Side-chain substitutions in a nanobody against a Jeongeupia protein

The target was a carboxypeptidase regulatory-like domain-containing protein from Jeongeupia.

Target sequence: MTRVQSTFAIGLLTAVLAGPAWAEPLPVQTQGNVSYVSGGIGDEEMAALKSMQKSYNLHLLFVDRGGHYLSGTQVAVKNARGETVLDAESDGPYFYASLPTGRYSVSASNEGRTQTRPLQVGTKGGKQTTFRW

Starting nanobody, numbered sequentially along the chain: QVQLQESGGGLVQAGGSLRLSCAASGNISGIISMGWYRQAPGKEREFVAGIYAFGITLYADSVKGRFTISRDNAKNTVYLQMNSLKPEDTAVYYCAVEGPVSRGSRSDYRYWGQGTQVTVSS

Folding the sequences together gives this model.
Amino acid sequence: MTRVQSTFAIGLLTAVLAGPAWAEPLPVQTQGNVSYVSGGIGDEEMAALKSMQKSYNLHLLFVDRGGHYLSGTQVAVKNARGETVLDAESDGPYFYASLPTGRYSVSASNEGRTQTRPLQVGTKGGKQTTFRW
Amino acid sequence: QVQLQESGGGLVQAGGSLRLSCAASGNISGIISMGWYRQAPGKEREFVAGIYAFGITLYADSVKGRFTISRDNAKNTVYLQMNSLKPEDTAVYYCAVEGPVSRGSRSDYRYWGQGTQVTVSS
């Protein structure tokens, strides 16, 4: 929601606020209280994912049956009460999210199929989970 | 362009071991995964093992526990240690690497070696 009074105070243009955002090649995104990032396209994104890995406790990798990386995976995460806390499309084969500790149901859809897995999410820097179609 | 050179294939008795090697050269900047595939006569090429970023490895169910993939980053070489070989493992084994991936789809490129024959006699 933009603030009307400063909407077009050009200066603020917020251009300054937006510019530094890509100082990192992978922008962190948010839905509610959940932060997530997805990528893995090329060396810069891989380096960013490596540097970010310990800040997240859900780490997903998406591949097809032949081991090829997949992008465009639809990811839905539900908490133990069945509430959707994250619903996003992956920007690359890797998908990281920061979730409160607990049990979750993670659904990933690609290649025309959906897989759902129960996952226990704990401390940050946790184990990689791979979905393969 | 990436060039792949496989070695280490051969004839071995069931229960034996082989170690395959695949050296990558050329413009290897941006390689994001390396892996092994195999093709038996009359069958489609199938995934055997892959090594991905951050030390992540993946294996086909048929080889899990018997095969180990590893990578020597200094030599840009991937290895497949194959133990407890079975006649069903007989195939041409191919090394593969992935180049840059386009957003919104599957990997755009995969470079392949020419293959190395593995024959497991009973």

All structures and outcomes described here come from computational predictions, and no affinity was measured.

1. The variant F54N+S102R was predicted to bind far worse than the starting nanobody and was discarded. Phe54, in CDR2, had packed against the target's helical Met46, Leu49 and Lys50 and against its Tyr94, while Ser102 in CDR3 only grazed the target's Ile41 and Ser71. The variant could not be placed reliably on the target. A small polar asparagine probably suited that largely hydrophobic patch poorly, although the bulky arginine may also have contributed.

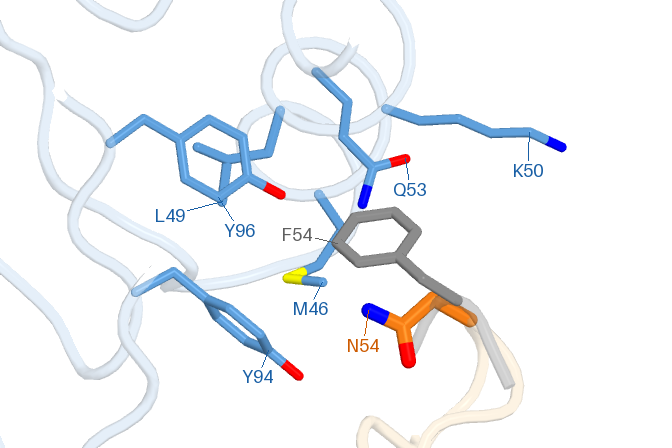
F54N is overlaid on the parent's pose near the target's Met46, Leu49, Lys50 and Tyr94, with the old side chain gray, the new one orange and target residues blue. Only one of the repeated predictions is pictured each time, with dashes for its possible hydrogen bonds; the discussion ignores those that don't recur across predictions.

2. Y52S+F54W greatly reduced predicted binding, and the starting sequence remained the parent. Tyr52 in CDR2 had rested on the target's Val63 and Tyr69 and hydrogen-bonded to the backbone of its Gly67. Serine has neither the ring nor the reach for that role, and tryptophan may have crowded the space that held Phe54. No dependable binding geometry emerged, and the two effects could not be separated.

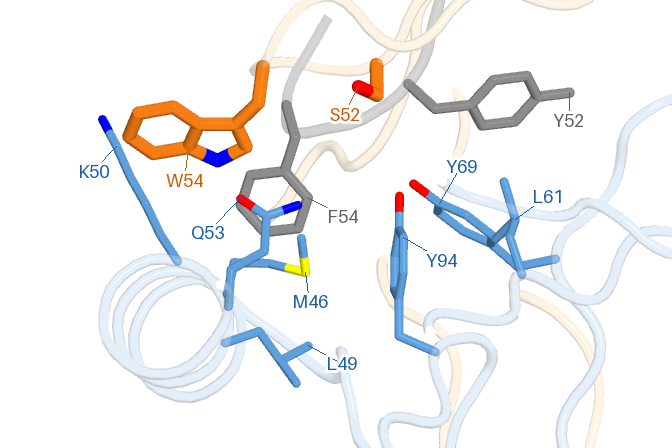
Y52S+F54W is overlaid on the parent's pose among the target's Met46, Leu49, Leu61, Tyr69 and Tyr94.

3. With L58D+P100L, predicted binding was improved, and this variant became the parent sequence. In CDR2, Leu58 had packed on the target's Val63, whereas Asp58 formed a salt bridge with the target's Arg132. In CDR3, Pro100 had made no lasting contact, but Leu100 lay against the target's Gly42. Both changes made chemical sense: a carboxylate complements arginine, and glycine leaves backbone exposed for a side chain to cover. Either or both could have produced the gain.

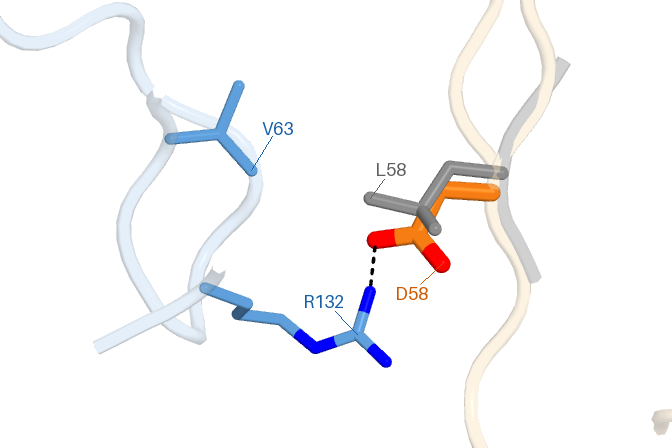
L58D is shown with the target's Val63 and Arg132.

4. A53P was predicted to be very harmful and was not kept. Ala53 in CDR2 had used its backbone to hydrogen-bond with the target's Tyr69 and Tyr94. Proline lacks an amide hydrogen and restricts backbone angles, so it probably disturbed this arrangement and perhaps the aromatic residues on either side. The resulting complex was too uncertain to interpret.

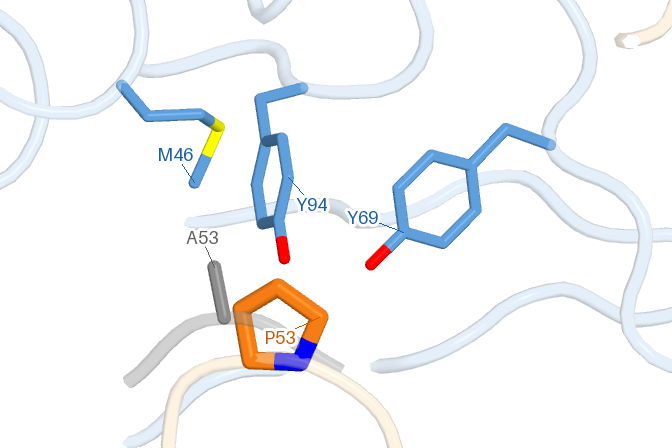
A53P is shown near the target's Met46, Tyr69 and Tyr94.

5. The pair I32L+Y109I was predicted to be helpful and was carried forward. In CDR1, Ile32 had packed on the target's Tyr69 and made a backbone hydrogen bond to it. Leu32 lost the bond but kept the packing and also reached the target's Met46. In CDR3, Ile109 settled against the target's His68, where Tyr109 had had no stable partner. Meanwhile the binder's Arg110 gave up its hydrogen bond and packing with that histidine, and its Ser107 gained packing on the target's Tyr69. Broader nonpolar contact may have outweighed the lost bonds, though neither substitution could be credited alone.

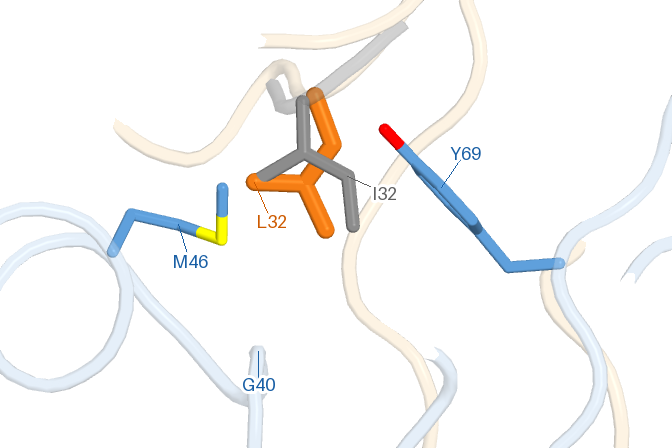
I32L is shown with the target's Gly40, Met46 and Tyr69.

6. R103P sharply reduced predicted binding, so the parent sequence stood. Arg103 in CDR3 had packed on the target's Ile41, formed a salt bridge with its Glu45 and hydrogen-bonded to the backbone of its Asp91. Proline offers no charge and little reach, and it may also have bent the loop. The variant had no trustworthy modelled position on the target.

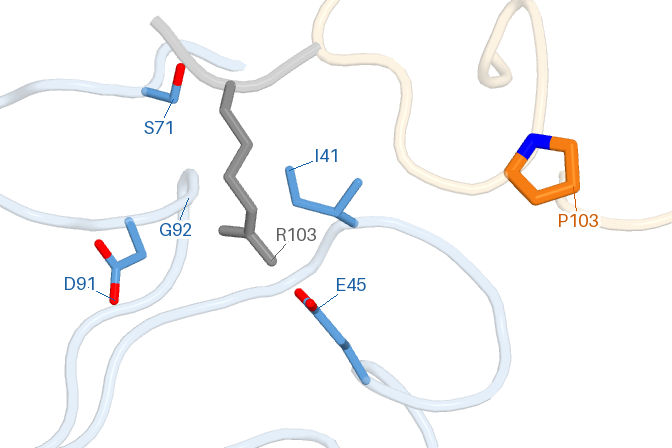
R103P is overlaid on the parent's pose near the target's Ile41, Glu45 and Asp91.

7. The variant F54R+V101Y was predicted to bind much worse and was dropped. The binder's Phe54 had been lying against the target's Met46, Leu49, Lys50, Gln53 and Tyr94, and Val101 in CDR3 against the target's Tyr69 and Pro93. Arginine would put a positive charge on a mostly nonpolar patch beside a lysine, while tyrosine might not fit where valine had. Either could explain why no convincing complex was obtained.

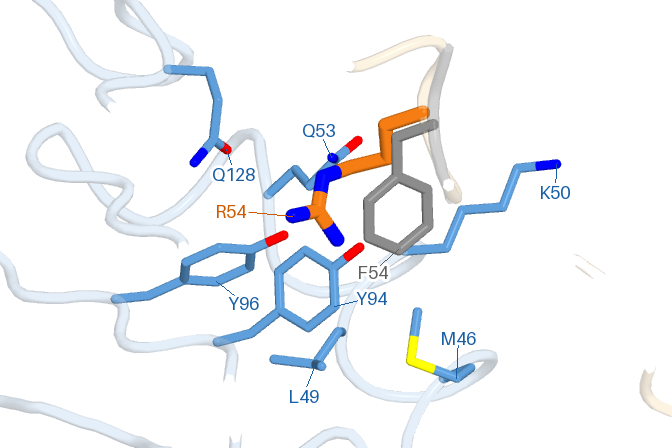
F54R is overlaid on the parent's pose near the target's Met46, Leu49, Lys50, Gln53 and Tyr94.

8. L32W improved predicted binding and gave the new parent sequence. The binder's Leu32 had packed on the target's Met46 and Tyr69. Trp32 gave up the packing on Tyr69, stayed on Met46 and added a hydrogen bond to the target's Asp43. Because this substitution came alone, the gain belonged to it. The indole probably suited this end of the target's helix because it combines a broad nonpolar face with an NH donor.

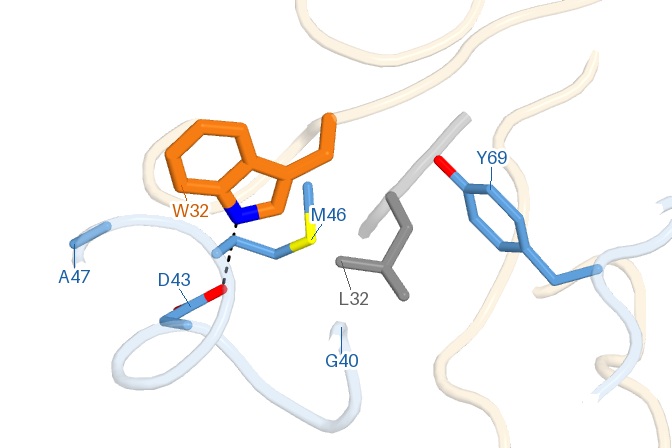
L32W is shown with the target's Asp43, Met46, Ala47 and Tyr69.

9. Predicted binding was severely reduced by Y52M, which was set aside. In the parent sequence, Tyr52 packed against the target's Leu61, Val63, Gly67 and Tyr69 and hydrogen-bonded to the Gly67 backbone. Methionine is hydrophobic but has no flat ring or hydroxyl, and the variant found no reliable placement. Hydrophobicity alone was evidently not enough here.

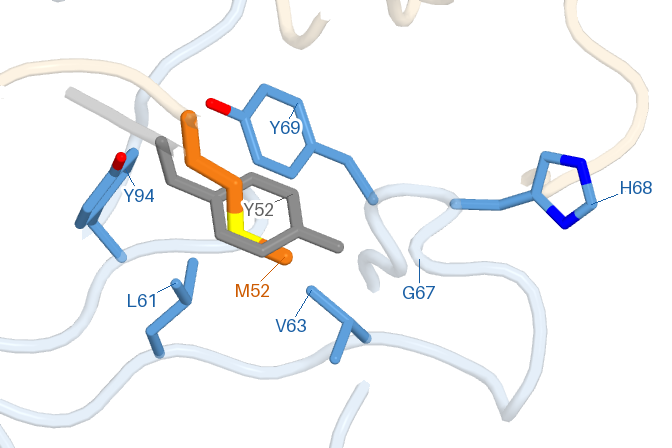
Y52M is shown among the target's Leu61, Val63, Gly67 and Tyr69.

10. G30R+Y52L was predicted to be strongly harmful, and the parent sequence was retained. Gly30 in CDR1 had only brushed the target's Asp43. An arginine there might in principle pair with the aspartate, but the model was too uncertain to show this. Leucine, like methionine, removed the ring and hydroxyl of the binder's Tyr52. That loss was the likelier cause, leaving the effect of Arg30 unknown.

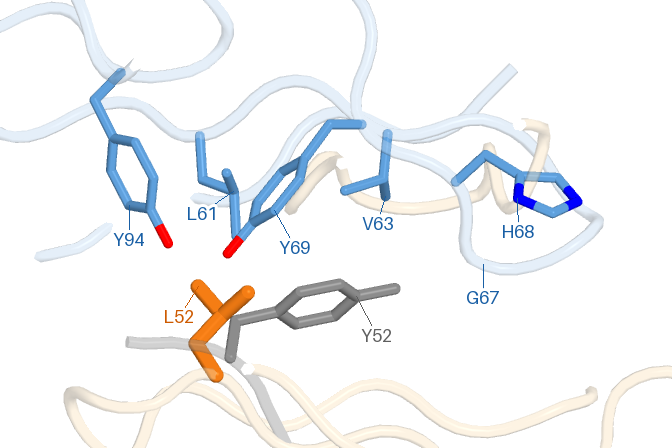
Y52L is overlaid on the parent's pose near the target's Leu61, Val63, Gly67 and Tyr69.

11. With I56L, the nanobody was predicted to bind worse, so isoleucine stayed. Ile56 in CDR2 had packed on the target's strand residues Leu61 and Gln128. Leu56 kept these contacts and added the target's Tyr94, while the binder's Phe54 gained a backbone hydrogen bond to the target's Gln128. The contacts did not explain the decline. Isoleucine's branching near the backbone may have supported the loop's shape better.

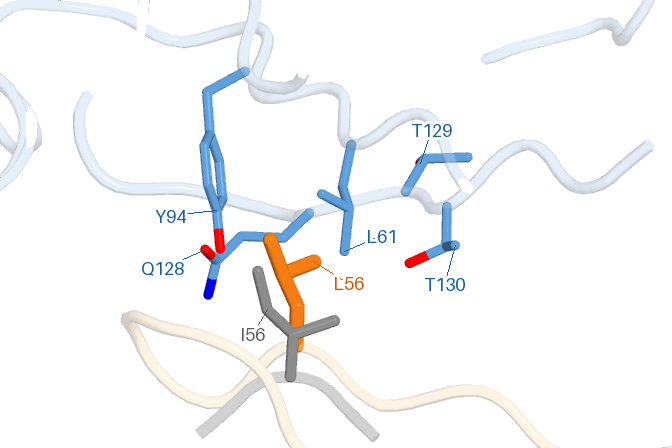
I56L is shown with the target's Leu61, Tyr94 and Gln128.

12. Y52S on its own was predicted to bind far worse and was not adopted. Serine kept a hydroxyl at this binder position, but presumably too close to the main chain to reach the target's Gly67, and with no ring to cover its Leu61, Val63 and Tyr69. No credible complex resulted. This substitution could therefore have accounted for the outcome of variant 2, whatever Trp54 did.

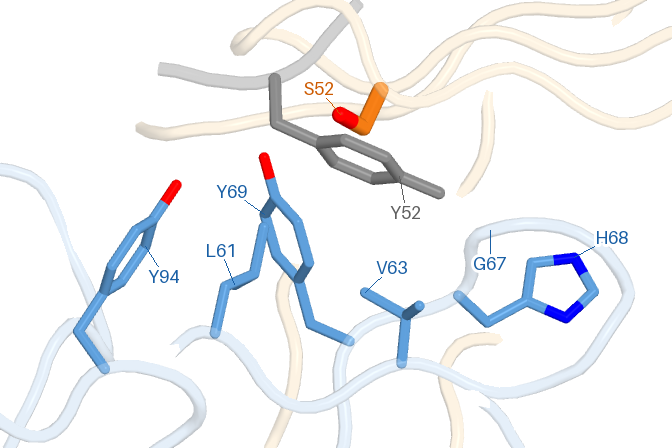
Y52S is shown near the target's Leu61, Val63, Gly67 and Tyr69.

13. For W32L+Y52M, predicted binding was heavily reduced, and neither substitution was kept. Returning to leucine in CDR1 removed the indole that had hydrogen-bonded to the target's Asp43, while methionine again displaced the CDR2 tyrosine. The binding geometry was unresolved. Leu32 had been compatible with a well-defined complex earlier, so Met52 probably did most of the damage.

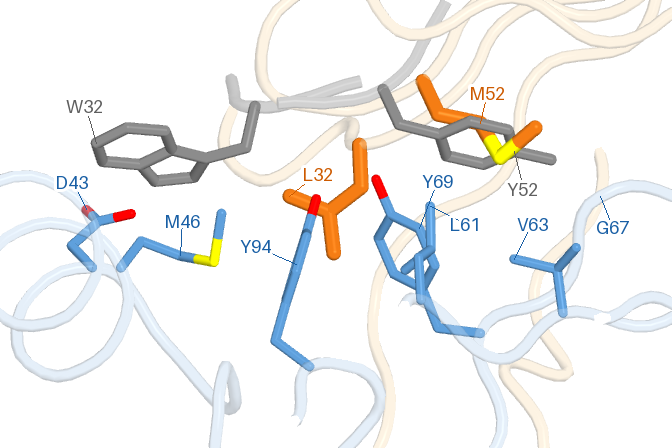
W32L+Y52M is shown with the target's Asp43, Met46, Leu61, Val63, Gly67 and Tyr69.

14. Y52L+S107D was predicted to be highly harmful and left the parent sequence in place. Ser107 in CDR3 had packed on the target's Tyr69 and hydrogen-bonded to its backbone through both main chain and side chain. Aspartate cannot donate a hydrogen bond as serine's hydroxyl can, and would bring a charge into this close contact. However, losing the binder's Tyr52 could by itself explain the unreliable complex, so Asp107 could not be judged.

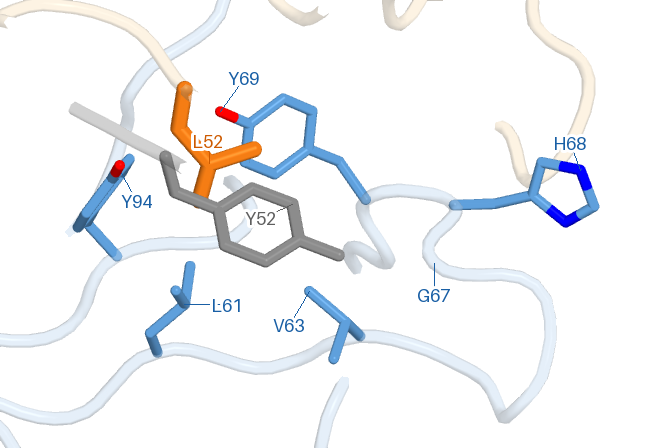
Y52L is shown near the target's Leu61, Val63, Gly67, His68 and Tyr69.

15. The variant W32I+R103P was predicted to bind much worse and was discarded. Isoleucine could not reproduce the hydrogen bond from the binder's Trp32 to the target's Asp43. In this parent, Arg103 in CDR3 only packed on the target's Ile41, yet the variant again lacked a dependable placement. Since the starting nanobody had accommodated Ile32, proline was the likelier cause, perhaps through loop shape as well as lost contact.

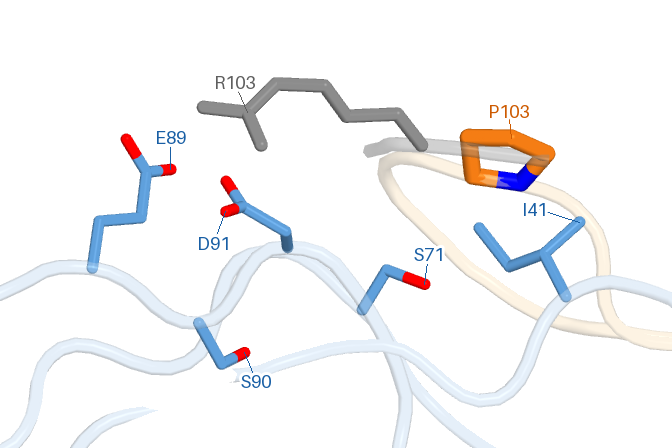
R103P is shown near the target's Ile41, Ser71 and Asp91.

16. Y59W+D108Q improved predicted binding and became the parent sequence. Tyr59 in CDR2 had made a backbone hydrogen bond to the target's Arg132, and Asp108 in CDR3 had lightly touched the target's His68. Neither Trp59 nor Gln108 made a persistent contact with the target, so their contacts did not account for the gain. An indirect effect of loop conformation or charge was possible.

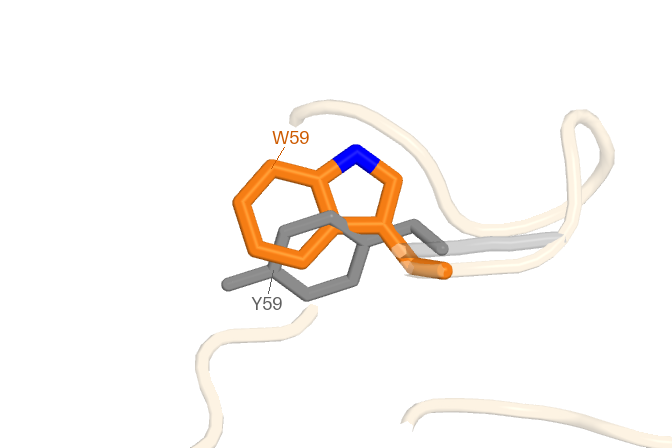
Y59W is shown with no target residue close enough to be drawn.

Variant 16 was the best design overall. It carried I32W+L58D+Y59W+P100L+D108Q+Y109I and was predicted to bind far better than the starting nanobody, with a confidently modelled interface.

Final sequence: QVQLQESGGGLVQAGGSLRLSCAASGNISGIWSMGWYRQAPGKEREFVAGIYAFGITDWADSVKGRFTISRDNAKNTVYLQMNSLKPEDTAVYYCAVEGLVSRGSRSQIRYWGQGTQVTVSS

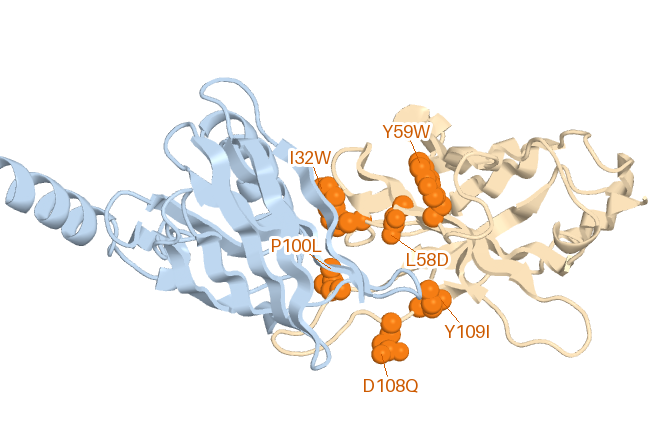
The whole final complex is shown with the target pale blue, the binder pale orange and the side chains that differ from the start as orange spheres.

For this target, the predictions favored an aromatic core in CDR2. Binder position 52 called for tyrosine, covering the target's Leu61, Val63 and Tyr69 and bonding to its Gly67 backbone. Ala53 supplied backbone hydrogen bonds, and isoleucine was preferred to leucine at 56. Phe54 covered the patch around the target's Met46, Leu49 and Tyr94, although its replacements were only tried alongside other changes. In CDR1, tryptophan at 32 was favored for pairing packing on the target's Met46 with a hydrogen bond to its Asp43.

Around that core, the best model matched opposite charges: the binder's Asp58 with the target's Arg132, its Arg103 with the target's Glu45, and its unvaried Arg106 with the target's Asp64 and Glu111. Nonpolar side chains at binder positions 100, 101 and 109 covered the target's loops, and Ser105 and Ser107 bonded to the backbone of the target's Ser71 and Tyr69. Asp58, Leu100, Ile109, Trp59 and Gln108 were supported only as members of pairs. The predictions argued most clearly against serine or nonaromatic hydrophobic residues at binder position 52, and against proline at 53 or 103.